Substitutions in a nanobody directed against an Asgard group GRAM domain-containing protein

Target, a GRAM domain-containing protein from the Asgard group: MFKKKSKIILEKFPEEDIIKKQVGANCFGQESKGLRQIRGNGVLILTDEELFFEYWVPEREIHIPIKSINAIEKTKWHLKKTKGRPLLKVNYFNDEGEEDSIAWWVNDVQEWVNVLERKILSS

Starting nanobody (the binder), numbered sequentially: QVQLQESGGGLVQAGGSLRLSCAASGTTDFIQKMGWYRQAPGKERELVAGIDKDGGLKYADSVKSRFTISRDNAKNTVYLQMNSLKPEDTAVYYCAAIVLRGSLRRYWGQGTQVTVSS

Backbone model:
């Protein structure tokens, strides 16, 4: 259990700025070719400005500006891995200006899709 | 599924005007928003102006009152009228469309260069 770590992560954002959150989101990784790609559990947070994820271990932050997102999908596979359930997949331009994608297992994939789509459409 | 074709870019003197056009083709019935973005060398791509399917408008503060976005629904075309152009408006201008058909996807045009000389 990572309750203390998750509290610290959530406290990086004012509570009123958090549109949706999931503690224990499982990140399947970024498609981009990094030597330090890390897969694991952490906290997924949506604000008006970004979709944010931080791993519990190691403490690595992933920031995806809403304006950088090109597609929201449900998929069963990401980076040749699956849980046999739909994953939340986001296609975006990364910090280097390249097309990239990332996916998570989350408890309520359709709700995440709906909220993200509303945020992108309202931006 | 949606293709966007920009036109109307070019070289213009400061204080001048240009009109950009973006024609959408393909499965255009599900377009929710269209708009213009721009990217100057060494800078991030930024929203310039947008128009949603209900006619809602949005402008960057830096272009407000100088630029006007409009749409011709019969032609699936959006326009950007750019007046009182400044050298800092120099950029590649991209048309974008947000489509929602089962899932959300943003499509981009190839871009058109606008160069404003002093």
């Amino acid at each position: 259990m990572f309750k203390k770590k998750s509290k610290i992560i959530l406290e990086k954002f004012p509570e009123e700025d958090i549109i949706k959150k999931q503690v224990g989101a499982n990140c399947f990784g970024q498609e981009s070719k990094g030597l330090r790609q890390i897969r694991g559990n952490g906290v997924l947070i949506l604000t008006d400005e970004e979709l944010f994820f931080e791993y519990w271990v190691p403490e690595r932050e992933i920031h995806i500006p809403i304006k950088s997102i090109n597609a929201i999908e449900k998929t069963k596979w990401h980076l040749k891995k699956t849980k046999g359930r739909p994953l939340l997949k986001v296609n975006y331009f990364n910090d280097e200006g390249e097309e990239d994608s990332i996916a998570w297992w989350v408890n309520d994939v359709q709700e995440w899709v709906n909220v993200l789509e509303r945020k992108i459409l309202s931006s | 599924q949606v293709q966007l074709q920009e036109s109307g870019g070019g070289l213009v003197q400061a204080g001048g005007s240009l009109r950009l056009s973006c024609a959408a083709s393909g499965t255009t019935d599900f377009i929710q928003k269209m708009g213009w973005y721009r990217q100057a060398p060494g800078k991030e791509r930024e929203l310039v102006a947008g128009i949603d399917k209900d006619g809602g408008l949005k402008y960057a503060d830096s272009v407000k009152s100088r630029f006007t976005i409009s749409r011709d629904n019969a032609k699936n075309t959006v326009y950007l009228q750019m007046n009182s152009l400044k050298p800092e408006d120099t950029a590649v201008y991209y048309c974008a469309a947000i489509v929602l058909r089962g899932s959300l996807r943003r499509y981009w045009g190839q871009g058109t260069q606008v160069t404003v000389s002093s």

All structures and binding effects described here are computed, and none has been measured.

1. The predicted interaction between the target and the p.Leu104Glu variant suffers greatly. In the starting design, the initial reference, CDR3 residue Leu104 packs against target helix residues Glu117, Ile120 and Leu121, while its backbone hydrogen-bonds to target Glu117 and the Ile72 backbone. The variant yields no reliable pose. A carboxylate is probably ill suited to a largely nonpolar patch bordered by another glutamate.

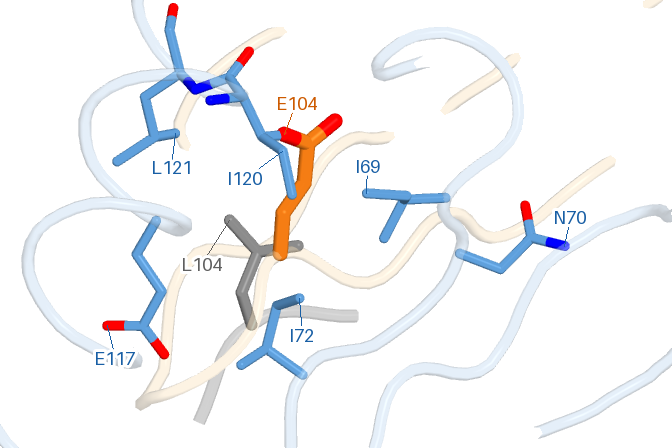
The p.Leu104Glu variant laid onto the reference pose, with the old side chain gray, the new one orange and target residues, including Glu117, Ile120 and Leu121, blue. Throughout, dashed lines are the polar contacts of just the one model drawn; the text follows the consensus of the predictions, so the two can differ.

2. p.Leu100Gly is a predicted loss for binding. Leu100, in CDR3, only grazes target Glu117 and Leu121, yet the glycine variant cannot be placed with confidence. Such light contacts hardly explain the loss, although glycine may loosen the loop.

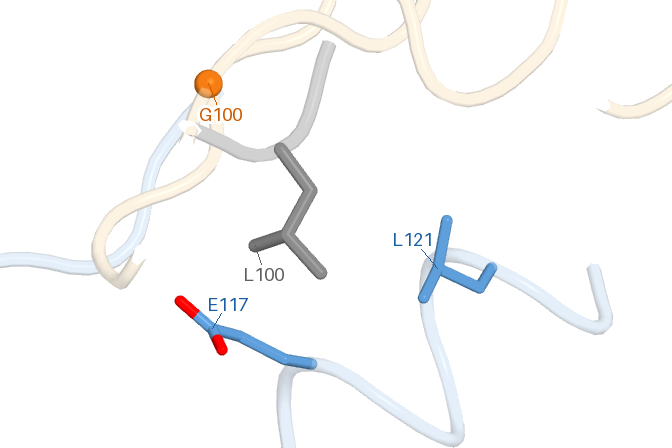
p.Leu100Gly with target Glu117 and Leu121.

3. Relative to the reference, p.Leu104Phe is predicted to bind worse. Phenylalanine keeps this binder position hydrophobic, but no dependable pose emerges. The surface formed by target Glu117, Ile120 and Leu121 may accommodate a branched aliphatic side chain more readily than a bulky, flat ring.

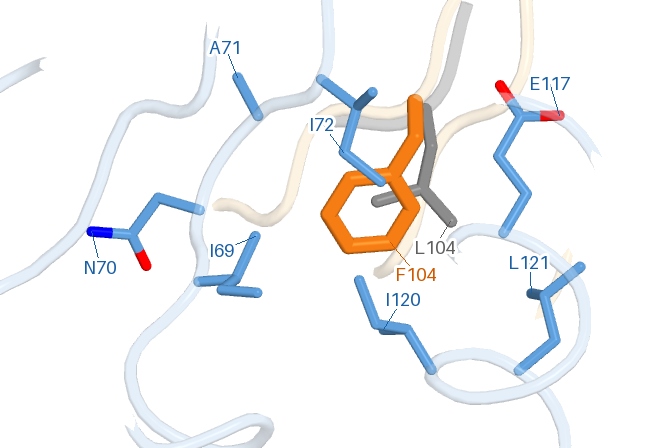
p.Leu104Phe with target residues including Ile72, Glu117, Ile120 and Leu121.

4. The combination of p.Lys58Val, p.Gly102Ile and p.Leu104Tyr has a strongly unfavorable computed effect on binding. In the reference, CDR2 Lys58 brushes target Ser123 and CDR3 Gly102 brushes target Glu117, whereas Leu104 packs against the helix. The variant's pose is uncertain. Losing Leu104 is a plausible cause, but the three effects cannot be separated.

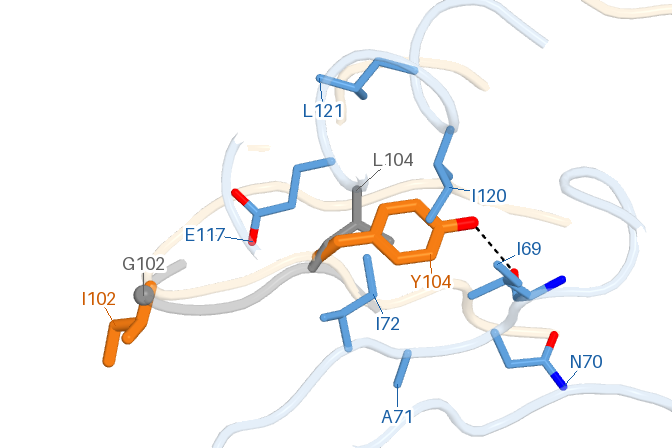
p.Leu104Tyr and p.Gly102Ile with target residues including Ile72, Glu117, Ile120 and Leu121.

5. If the binder acquires p.Leu104Gln, the complex is expected to be much less stable. Again there is no trustworthy pose. Glutamine is uncharged, so repulsion from target Glu117 cannot be the whole explanation at this position. Leucine's nonpolar fit against target Ile120 and Leu121 appears to matter.

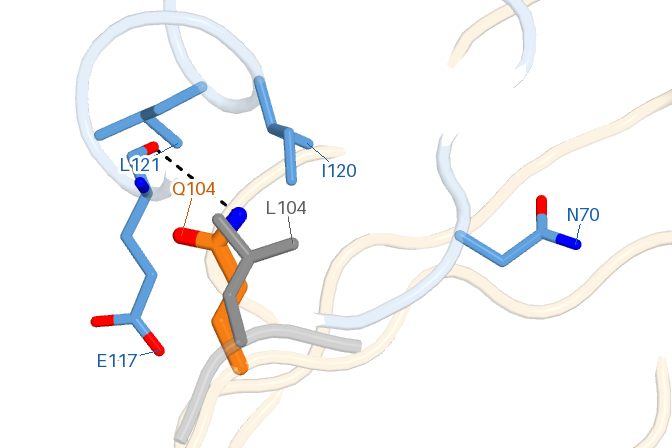
p.Leu104Gln with target Asn70, Glu117, Ile120 and Leu121.

6. In the variant carrying p.Lys58Phe, p.Leu104Ser and p.Arg105Gly, the binder's modelled hold on the target is weaker. In the reference, CDR3 Arg105 rests against target strand residue Ala71 and forms a salt bridge with Glu73. Glycine has no side chain to do either, serine offers little of Leu104's nonpolar surface, and Lys58 has only a marginal contact to lose. The pose is unresolved, and no single substitution can be blamed.

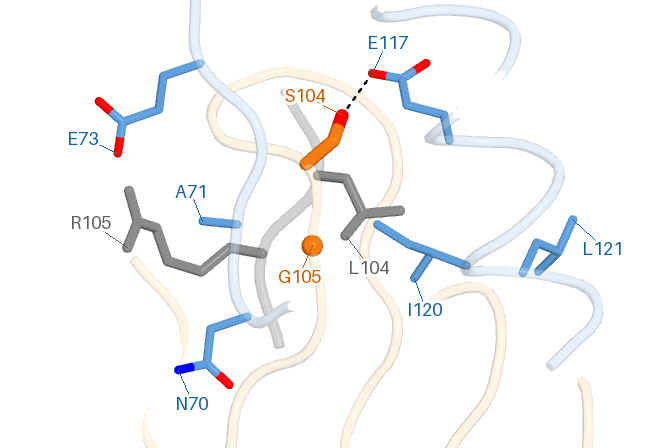
p.Leu104Ser and p.Arg105Gly with target residues including Ala71, Glu73, Ile120 and Leu121.

7. The computed interaction between the target and the p.Arg106Glu variant deteriorates sharply. CDR3 Arg106 lies against target Asn70, pairs with it backbone to backbone, and hydrogen-bonds to the target Ile69 backbone. With glutamate, no convincing pose is found. A carboxylate may be poorly tolerated beside backbone carbonyls and the nonpolar target Ile120.

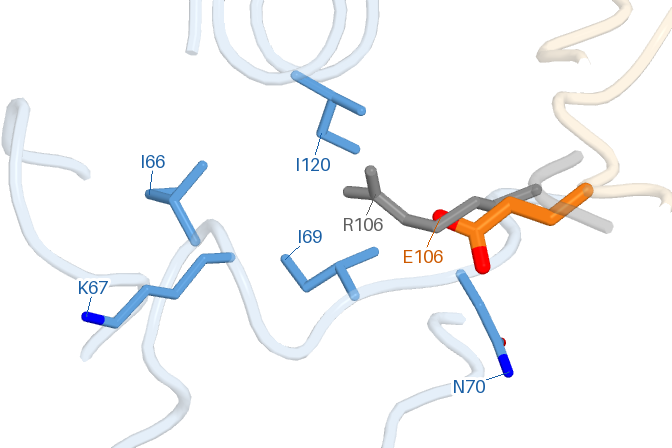
p.Arg106Glu with target residues including Ile69, Asn70 and Ile120.

8. Together, p.Ile98Val, p.Leu104His and p.Arg105Gln are a large predicted loss for binding. CDR3 Ile98 makes only glancing contact with target Ile120 and Leu121. Histidine puts a polar ring in place of Leu104, and glutamine lacks the charge with which Arg105 pairs with target Glu73. Either change could contribute, but the variant has no reliable pose and their effects are not isolated.

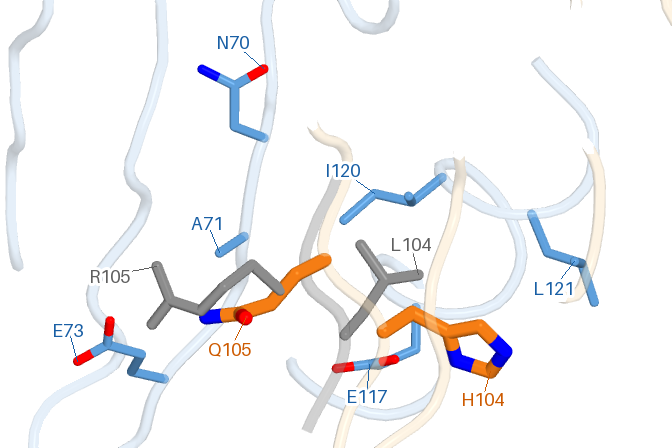
p.Leu104His and p.Arg105Gln with target residues including Ala71, Glu73, Ile120 and Leu121.

9. Relative to the reference, p.Leu100Arg is expected to bind worse. The new arginine forms a salt bridge with target Glu117, which leucine only skims. Binder Tyr37 and Arg106 gain hydrogen bonds to the target backbone at Ser123 and Ile120, respectively, and binder Ile98 packs against Ile120. However, binder Gln32 loses its packing on target Leu121, and Lys33 and Arg106 lose their bonds to the target backbone at Ser123 and Ile69. The salt bridge apparently does not repay this rearrangement. Together with the glycine result, this suggests that Leu100 helps position the loop.

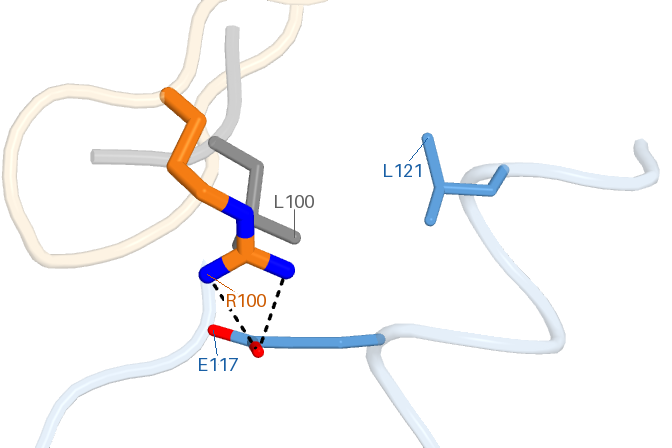
p.Leu100Arg with target Glu117 and Leu121.

10. p.Gly102Asp has a favorable computed effect on binding, and this variant becomes the reference. Binder Gly102 lightly touches target Glu117, whereas aspartate makes no persistent target contact, and binder Lys33 loses its hydrogen bond to the target Ser123 backbone. The contacts do not explain the gain. Aspartate might restrict CDR3 to a more suitable conformation.

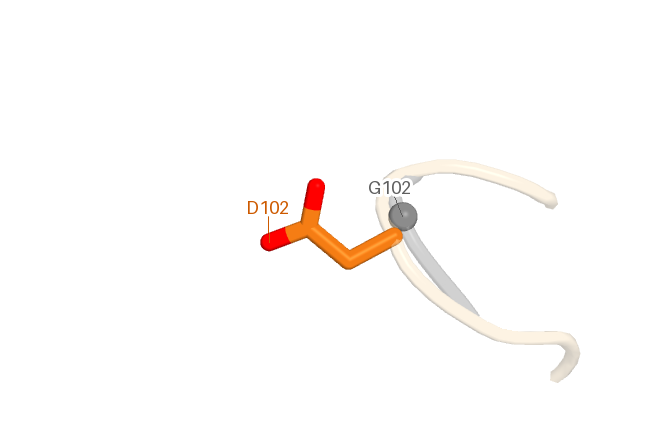
p.Gly102Asp, with no target residue near enough to be drawn.

11. With p.Lys33Arg, the complex is predicted to be less stable. CDR1 Lys33 packs against target Leu121 and hydrogen-bonds to its backbone, while arginine hardly reaches that residue. Binder Lys58 gains a bond to the target Ser122 backbone, but framework Glu44 loses its salt bridge with target Lys67. In this background, the larger cationic group seems to fit the helix end less well.

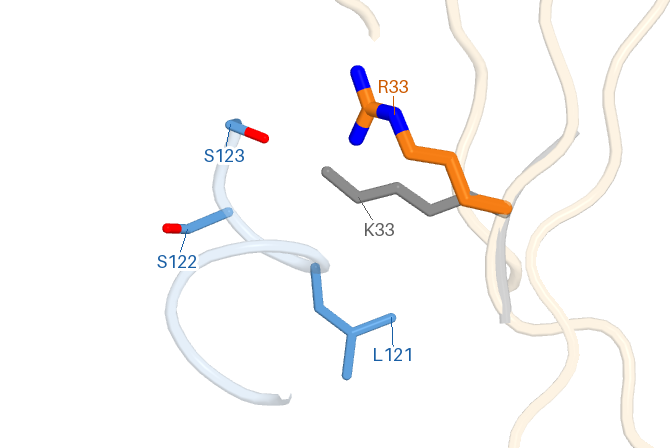
p.Lys33Arg with target Leu121, Ser122 and Ser123.

12. In the variant combining p.Leu100Met, p.Asp102Glu and p.Ser103Asn, the binder's predicted grip on the target is weaker. Met100 packs against target Glu117, as Leu100 does in the current reference. Binder position 102 still has no lasting contact, and Asn103, like serine, only brushes target Ile72, Glu73 and Glu117. The unchanged contacts do not account for the loss from these conservative CDR3 substitutions.

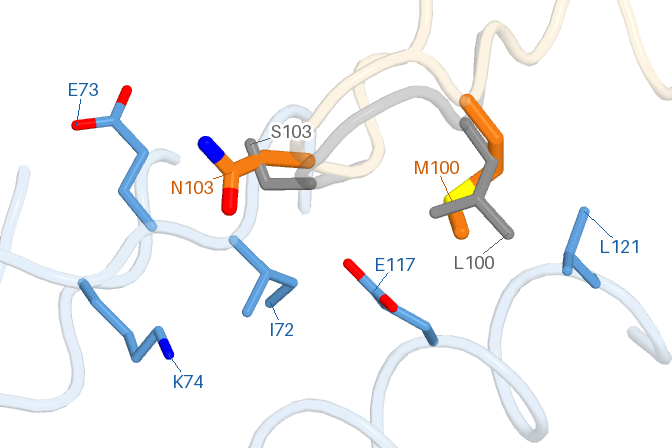
p.Ser103Asn and p.Leu100Met with target residues including Ile72, Glu73 and Glu117.

13. The modelled interaction between the target and the p.Arg106Phe variant benefits, and the substitution is carried into the reference. Phenylalanine retains arginine's backbone pairing and packing with target Asn70 and adds packing against target Ile120. Binder Lys58 also gains a hydrogen bond to the target Ser123 backbone. The ring probably helps by covering nonpolar surface between strand and helix, which neither arginine nor glutamate is well suited to do.

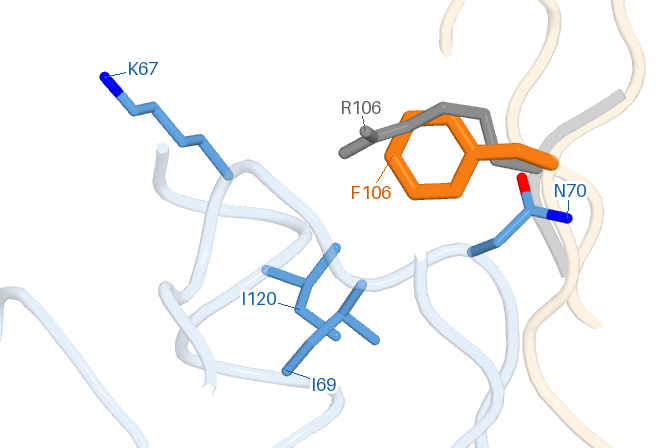
p.Arg106Phe with target Lys67, Ile69, Asn70 and Ile120.

14. Jointly, p.Lys33Arg, p.Asp52Tyr and p.Arg101Ser are a predicted gain for binding, and all three enter the reference. Binder Arg33 hydrogen-bonds to the target backbone at both Leu121 and Ser123, where lysine bonds to and packs against Leu121 alone. CDR2 Tyr52 also bonds to the Leu121 backbone, whereas aspartate has no steady contact. CDR3 position 101 makes no stable contact as either residue. Binder Ser103 gains packing on target Glu73, while binder Gln32 and Leu104 lose packing on Leu121 and Lys58 loses its bond to Ser123. Extra donors plausibly suit the free carbonyls at the helix end, but no substitution can be credited individually. Because p.Lys33Arg alone is unfavorable in variant 11, its effect may depend on the surrounding residues.

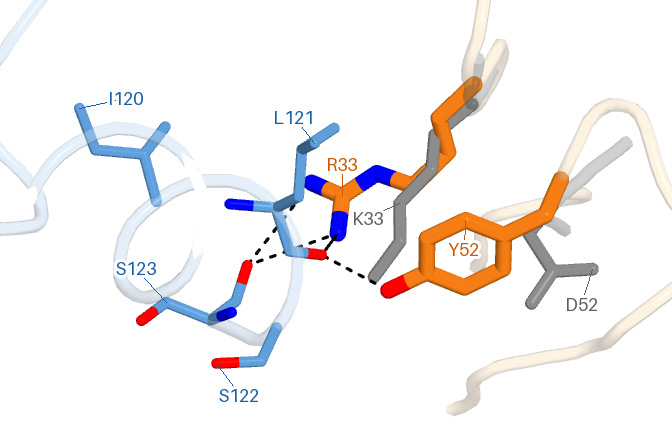
p.Lys33Arg and p.Asp52Tyr with target Ile120, Leu121, Ser122 and Ser123.

15. Relative to the reference, the reversion p.Phe106Arg is predicted to bind much worse. Arginine keeps the contacts with target Asn70 and bonds to the Ile69 backbone, but gives up the packing against Ile120. Binder Tyr37 and Leu104 gain hydrogen bonds to target Ser123 and Glu117, respectively, and binder Ile98 packs on Ile120, while binder Lys58 and Ser103 lose packing on Ser123 and Glu73. The added hydrogen bonds apparently cannot replace the ring, consistent with variant 13.

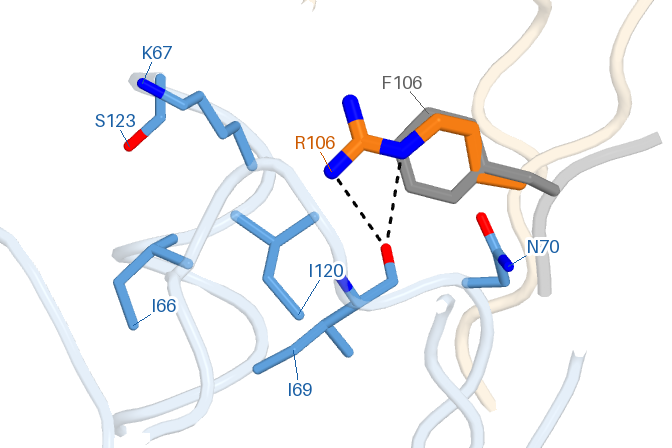
p.Phe106Arg with target residues including Ile69, Asn70, Ile120 and Ser123.

The best design overall is variant 14, which carries p.Lys33Arg, p.Asp52Tyr, p.Arg101Ser, p.Gly102Asp and p.Arg106Phe. It has a confidently modelled interface and is predicted to bind far better than the starting nanobody.

Final sequence: QVQLQESGGGLVQAGGSLRLSCAASGTTDFIQRMGWYRQAPGKERELVAGIYKDGGLKYADSVKSRFTISRDNAKNTVYLQMNSLKPEDTAVYYCAAIVLSDSLRFYWGQGTQVTVSS

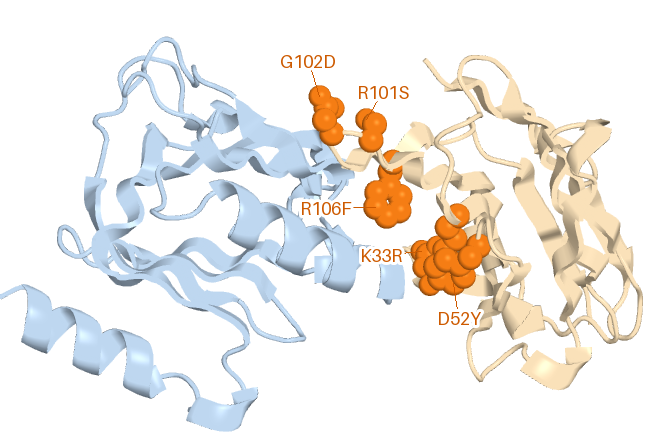
The whole final complex, with the target pale blue, the binder pale orange and side chains that differ from the start as orange spheres.

The predictions favor a CDR3 that pairs through its backbone with the target strand at Asn70 and Ile72 while laying nonpolar side chains against the adjacent helix. Binder position 104 prefers leucine and position 106 phenylalanine, both packing on target Ile120. Leu100 is best retained beside target Glu117, and aspartate is preferred to glycine at binder position 102 despite making no steady contact. Around this core, the favored design presents hydrogen-bond donors (Arg33, Tyr52 and Lys58) to the target backbone from Leu121 to Ser123. It also keeps salt bridges from binder Arg105 to target Glu73 and from binder Glu44 to target Lys67, and a hydrogen bond from framework Trp108 to target Asn70, although the separate value of these contacts is untested. The predictions argue against polar or aromatic residues at binder position 104, charged residues at 106, and glycine or arginine at 100, even when the substitution creates a new salt bridge or hydrogen bond.